# Mutating a nanobody against a Paenibacillus carbohydrate-binding protein

A methionine at the very start of the target chain lay beneath two neighboring side chains of the nanobody's CDR3 loop. The target was a carbohydrate-binding protein from Paenibacillus, or possibly one domain of it, and the binder was a 122-residue nanobody. All structures and outcomes here were computed by a prediction model, not measured in a lab.

Target sequence: MTLSGTYAGKITSPFNGVALYANNDAASFNQYYAFGTHNFSVRGASNNSSTARVDLLIGGVNAGSFYFTGTTPTVQTLTNVAHATGNQEVKLVVTTDNGSWDAYVDYIEWSQ

Starting nanobody: QVQLQESGGGLVQAGGSLRLSCAASGNIYRLFSAGWYRQAPGKERELVAGIGSLGSANYADSVKGRFTISRDNAKNTVYLQMNSLKPEDTAVYYCAVTVSEDSGFLFGKEYWGQGTQVTVSS

Numbering runs sequentially along each chain, not by an antibody scheme. In the starting model, CDR1 and CDR2 met the target strand running from Asp106 through Trp110, CDR3 reached its Ile108 and Met1, and the framework met its terminal Gln112. Each variant was made from the best design so far, called the reference, and compared with it.

## Glu110 to Val

The nanobody's Glu110, in CDR3, had no lasting contact with the target. With valine there, predicted affinity rose, and the variant became the reference.

Val110 only grazed the target's Gln31, but the binder's Ser33 gained a backbone hydrogen bond to target Glu109, and its Phe107 settled against target Trp110. Removing an unpaired charge may have let the loop sit closer.

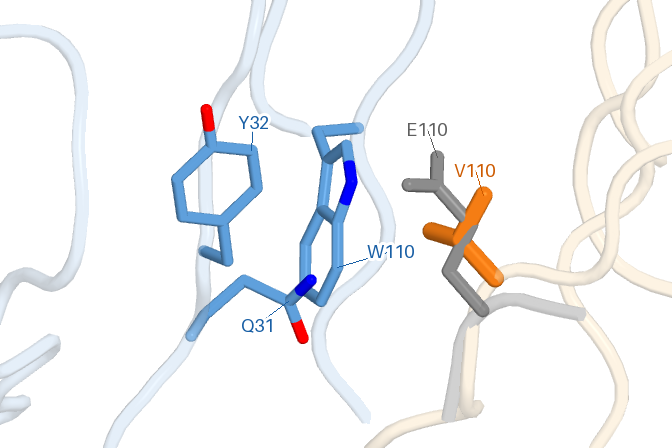
Glu110 to Val beside target Gln31, Tyr32 and Trp110, with the old side chain gray, the new one orange and target residues blue. Throughout, dashed lines are the polar contacts of just the one model drawn; the text goes by what most predictions agree on, which may be fewer bonds.

## Phe107 to Tyr and Lys109 to Arg

In CDR3, Phe107 rested on the target's Met1, Phe29 and Trp110, while Lys109 made no steady contact. The double variant ranked higher, and both mutations were carried forward.

Tyr107 kept the same partners, and Arg109 still found none. The contacts did not explain the gain, and neither mutation could be credited alone.

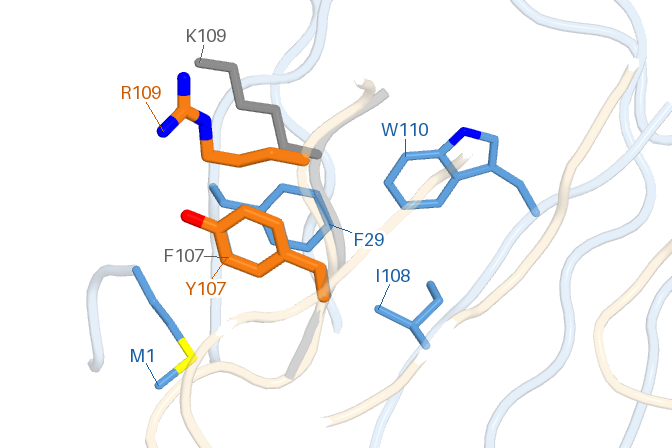
Phe107 to Tyr and Lys109 to Arg, with target Met1, Phe29, Ile108 and Trp110.

## Phe32 to Asn

Phe32, in CDR1, lay against the target's Tyr107 and Glu109. Asparagine was predicted to weaken binding sharply.

The model could no longer place the nanobody with confidence. A small polar amide probably could not replace the broad face that the phenyl ring offered the target's tyrosine.

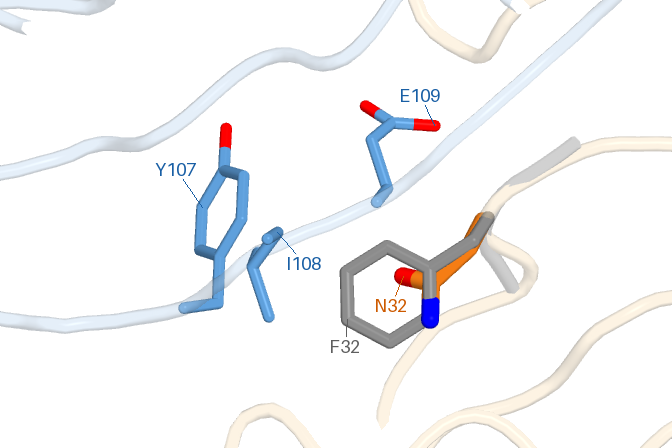
Phe32 to Asn, laid onto the earlier design's pose, near target Tyr107, Ile108 and Glu109.

## Phe32 to Ile and Val110 to Ala

This variant put isoleucine where Phe32 met target Tyr107 and Glu109, and trimmed Val110, which brushed target Gln31, to alanine. It ranked far lower.

No reliable pose emerged. Isoleucine is hydrophobic but lacks a flat ring, which may have mattered, although the alanine could also have contributed.

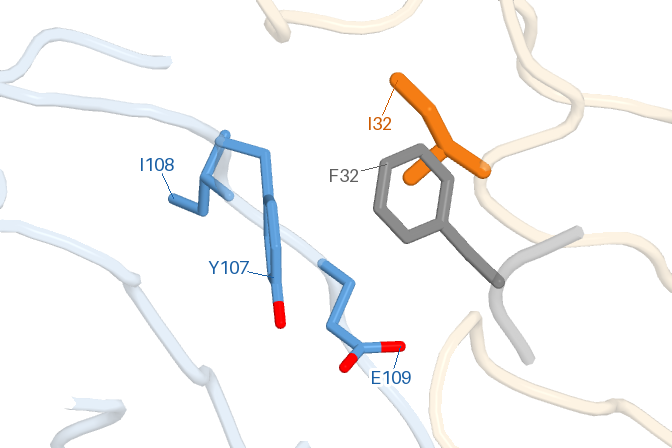
Phe32 to Ile, with target Tyr107, Ile108 and Glu109.

## Leu106 to Ile and Tyr107 to Leu

The binder's Leu106 touched target Met1, Gly17, Val18 and Val105, and formed a backbone-to-backbone hydrogen bond with Ile108. Its neighbor Tyr107 covered target Met1, Phe29 and Trp110. Changing both made predicted affinity fall steeply.

The binding pose became uncertain. Both side chains remained greasy, so shape seemed to matter here, though the pair did not reveal which change was responsible.

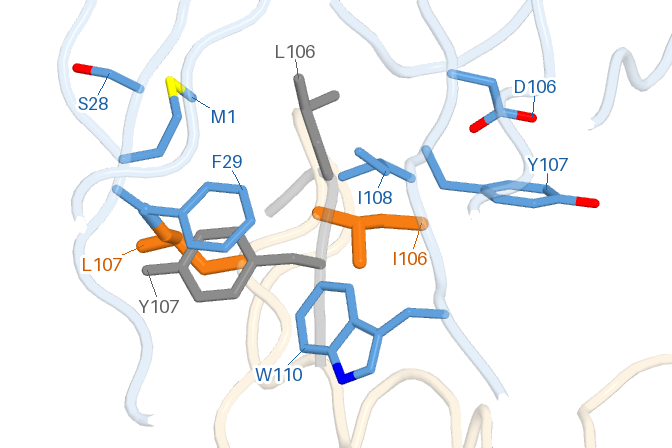
Leu106 to Ile and Tyr107 to Leu, with target Met1, Phe29, Ile108, Trp110 and nearby residues.

## Ser53 to Arg and Leu106 to Tyr

Ser53, in CDR2, hydrogen-bonded to the target's Glu109, while Leu106 occupied the hydrophobic patch by target Met1 and Val18. With arginine and tyrosine in their places, predicted affinity was much lower.

There was no convincing docked structure. Arginine can pair with glutamate in principle, but both replacements added bulk, and either might have disrupted the fit.

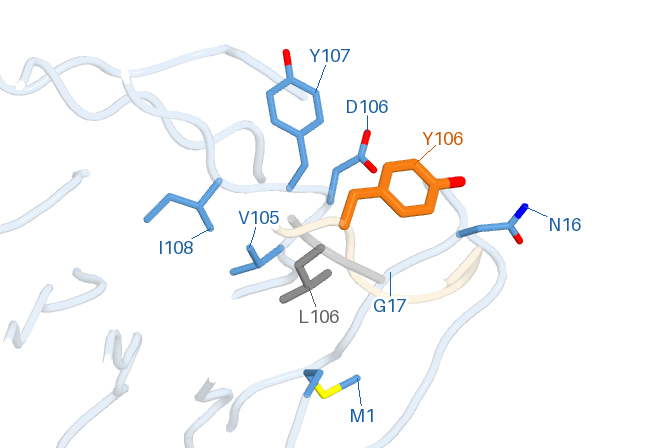
Leu106 to Tyr, with target Met1, Gly17, Val105, Ile108 and nearby residues.

## Tyr107 to Ile

Here only the binder's Tyr107 changed, giving up the ring that lay on target Met1, Phe29 and Trp110. The variant ranked far below the reference.

The model found no pose it trusted. Isoleucine branches right next to the backbone, which may have strained the loop or kept the side chain from reaching across this surface.

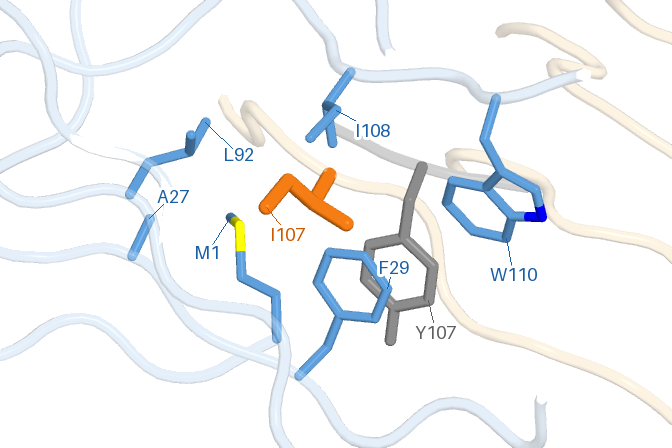
Tyr107 to Ile, with target Met1, Ala27, Phe29, Leu92, Ile108 and Trp110.

## Gly104 to Asn

Gly104, in CDR3, lightly touched the target's Met1 and Lys10. Asparagine left predicted affinity about the same, and the reference kept its glycine.

Asn104 made the same glancing contacts, suggesting that this position had room for a side chain but little to offer it.

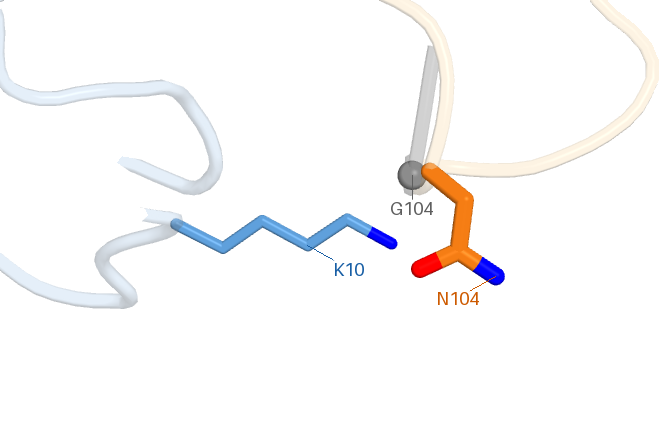
Gly104 to Asn, near target Lys10.

## Ser53 to Asn

The binder's Ser53, hydrogen-bonded to target Glu109, was exchanged for a somewhat larger polar residue. This was predicted to weaken binding greatly.

Asn53 hydrogen-bonded to target Tyr107 instead and merely leaned on Glu109. The binder's Ser33 also lost its packing against target Ser111, as did its Asn58 against Gln112. The longer side chain probably nudged the nanobody away from the end of the strand.

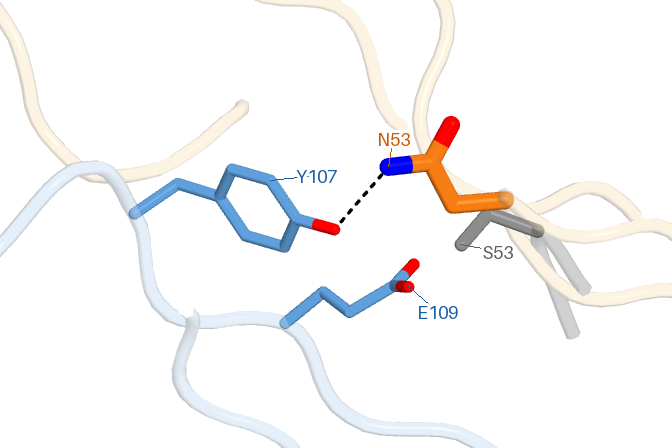
Ser53 to Asn, with target Tyr107 and Glu109.

## Phe32 to Arg and Leu106 to Val

Arginine replaced Phe32, the partner of target Tyr107 and Glu109, and valine replaced Leu106 in the patch around target Met1 and Val18. Predicted affinity dropped a long way.

The complex could not be modelled confidently. Any attraction between arginine and Glu109 was apparently not enough, and valine may have underfilled the patch, but the two effects could not be separated.

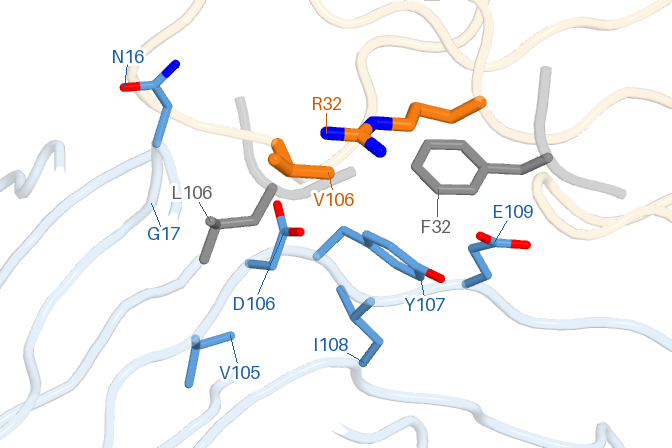
Leu106 to Val and Phe32 to Arg, with target Gly17, Val105, Tyr107, Glu109 and nearby residues.

## Leu106 to Tyr

This time Leu106, which contacted target Met1, Gly17, Val18 and Val105, became tyrosine with no accompanying mutation. The design ranked much lower.

Again no dependable pose appeared, so tyrosine alone was enough to lose it. One plausible reason was the cost of burying a hydroxyl among nonpolar side chains without a hydrogen-bonding partner.

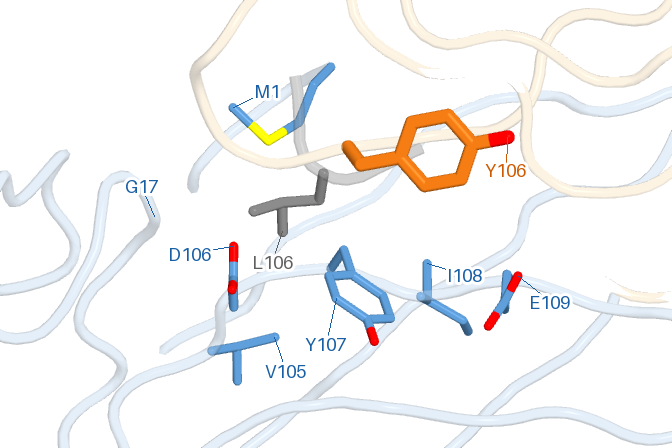
Leu106 to Tyr, with target Met1, Gly17, Val105 and the stretch from Asp106 to Glu109.

## Tyr107 to Glu

A negatively charged side chain took the place of the binder's Tyr107 over target Met1, Phe29 and Trp110. The variant ranked about level with the reference and was not adopted.

Glu107 packed against the same residues and added a hydrogen bond to the backbone of Met1. The binder's Leu106 traded target Gly17 for target Tyr107. A ring was therefore not essential. Unlike isoleucine, glutamate is unbranched near the backbone, and its polar tip may have compensated for the smaller surface.

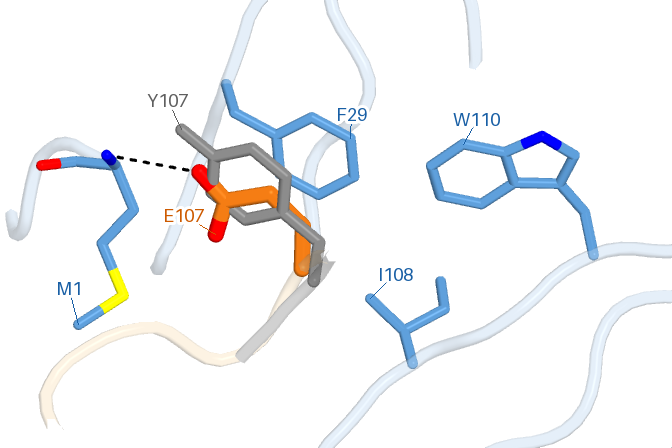
Tyr107 to Glu, with target Met1, Phe29, Ile108 and Trp110.

## Gly108 to Pro

Gly108, in CDR3, barely reached the target's Gln31 and Trp110. With proline, predicted affinity fell sharply.

Pro108 did pack against target Ile108, Glu109 and Trp110, and the binder's Leu106 picked up target Tyr107. However, Leu106 lost target Gly17 and Val18, and the binder's Ser103 left target Asn16. The rigid proline likely reshaped the loop, gaining local contacts at the expense of those further along.

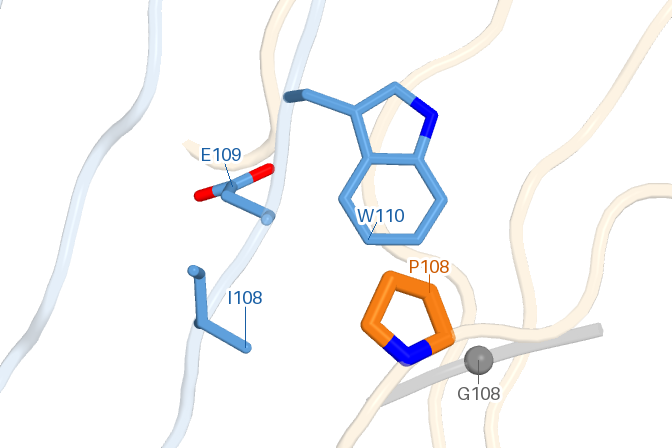
Gly108 to Pro, with target Ile108, Glu109 and Trp110.

## Arg30 to Lys

Arg30, in CDR1, formed a salt bridge with the target's Asp106 and lay against its Tyr107. Lysine preserved the charge, and the variant ranked far lower.

The model lost confidence in the pose. Arginine's flat guanidinium group can both engage a carboxylate and stack on an aromatic ring, a double role that lysine probably could not fill.

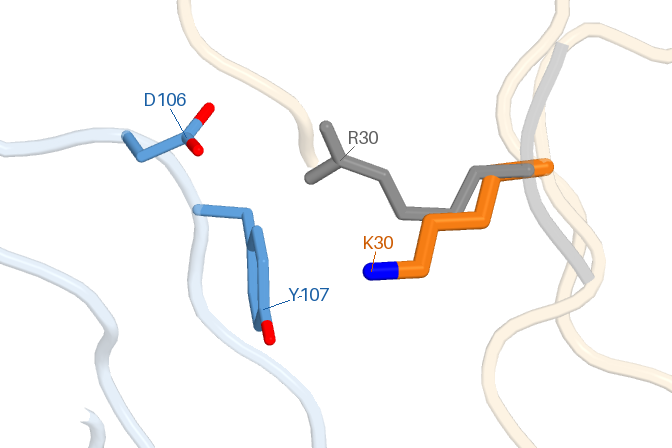
Arg30 to Lys, with target Asp106 and Tyr107.

## Leu106 to Phe

Phenylalanine replaced the binder's Leu106, which sat against target Met1, Gly17, Val18 and Val105. The mutation was predicted to strengthen binding, and it entered the reference.

Phe106 kept Met1 and the backbone hydrogen bond to Ile108, and now packed on target Ala27, Phe29, Leu92 and Ile108. The binder's Tyr107 left target Trp110 and hydrogen-bonded to the Met1 backbone, while its Thr98 took up contact with Trp110. The ring seemed to reach further into a hydrophobic pocket, which also suggested that tyrosine's problem had been its hydroxyl.

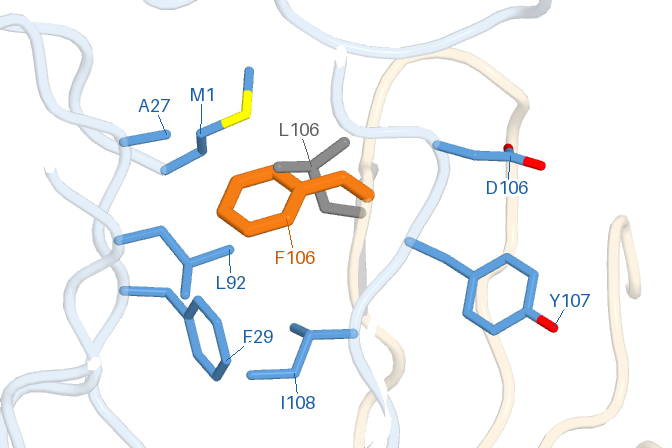
Leu106 to Phe, with target Met1, Ala27, Phe29, Leu92, Ile108 and nearby residues.

## Gly52 to Ser

Gly52, in CDR2, just skimmed the target's Glu109. Predicted affinity was higher with serine, which was carried forward.

Ser52 lightly touched both Glu109 and Ser111 of the target. Such faint contacts hardly explained the gain, though serine may have steadied the loop next to Ser53.

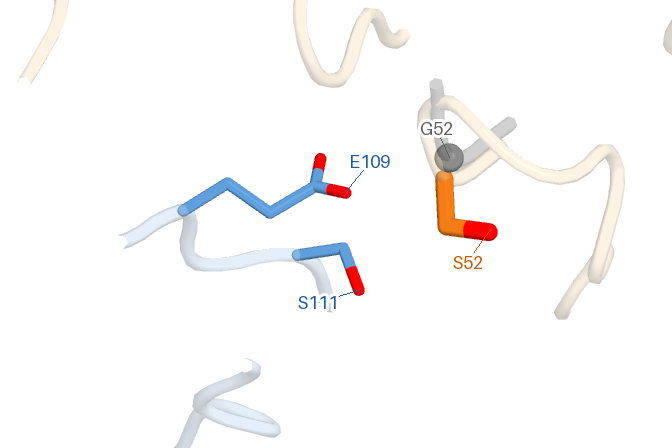
Gly52 to Ser, with target Glu109 and Ser111.

## Phe32 to Leu and Ser53 to Pro

The binder's Phe32 packed on target Tyr107 and Glu109, and its Ser53 now held Glu109 through both backbone and side-chain hydrogen bonds. The leucine and proline variant ranked far lower.

No trustworthy pose remained. Leucine removed the aromatic face, and proline has neither a hydroxyl nor a backbone NH, so either could have been responsible.

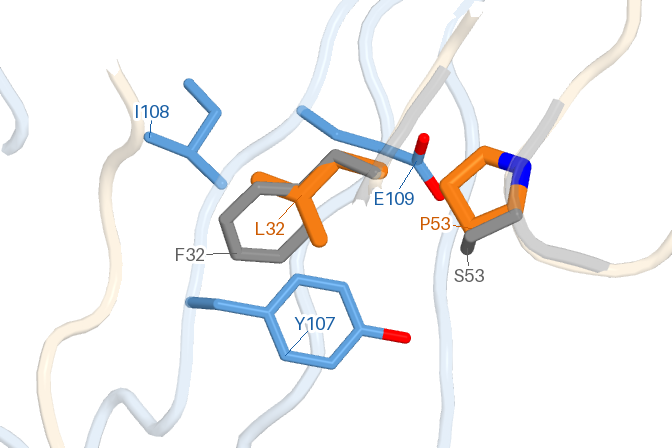
Ser53 to Pro and Phe32 to Leu, laid onto the earlier design's pose, near target Tyr107, Ile108 and Glu109.

## The resulting design

The best design combined Gly52 to Ser, Leu106 to Phe, Phe107 to Tyr, Lys109 to Arg and Glu110 to Val. It ranked far higher than the starting nanobody, with a confidently predicted interface.

Final nanobody: QVQLQESGGGLVQAGGSLRLSCAASGNIYRLFSAGWYRQAPGKERELVAGISSLGSANYADSVKGRFTISRDNAKNTVYLQMNSLKPEDTAVYYCAVTVSEDSGFFYGRVYWGQGTQVTVSS

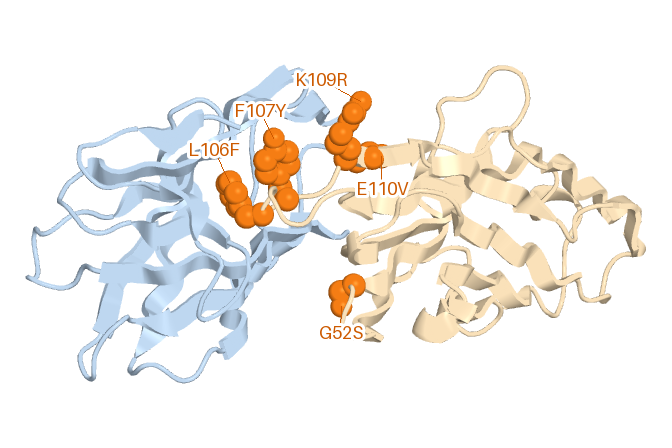
The whole final complex, with the target pale blue, the binder pale orange and side chains that differ from the start as orange spheres.

## What this target wants from a binder

The predictions favored a close fit along the target's strand. On the binder, that meant arginine at position 30 for target Asp106 and Tyr107, phenylalanine at 32 against target Tyr107 and Glu109, and a small hydrogen-bonding serine at 53 for Glu109, with another serine beside it at 52. The binder's Ser33, Tyr37 and Asn58, never mutated, continued the hydrogen bonding out to target Gln112.

In CDR3, the predictions favored phenylalanine at 106, filling the pocket of target Met1, Val18, Ala27, Phe29, Leu92 and Ile108 while keeping its backbone hydrogen bond. Position 107 accepted phenylalanine, tyrosine or glutamate over target Met1 and Phe29. Glycine was preferred to proline at 108, and valine to glutamate at 110.

The single changes to avoid were lysine at 30, asparagine at 32 or 53, tyrosine at 106, isoleucine at 107 and proline at 108. In these models, matching a side chain's charge or greasiness was not enough without the shape to go with it.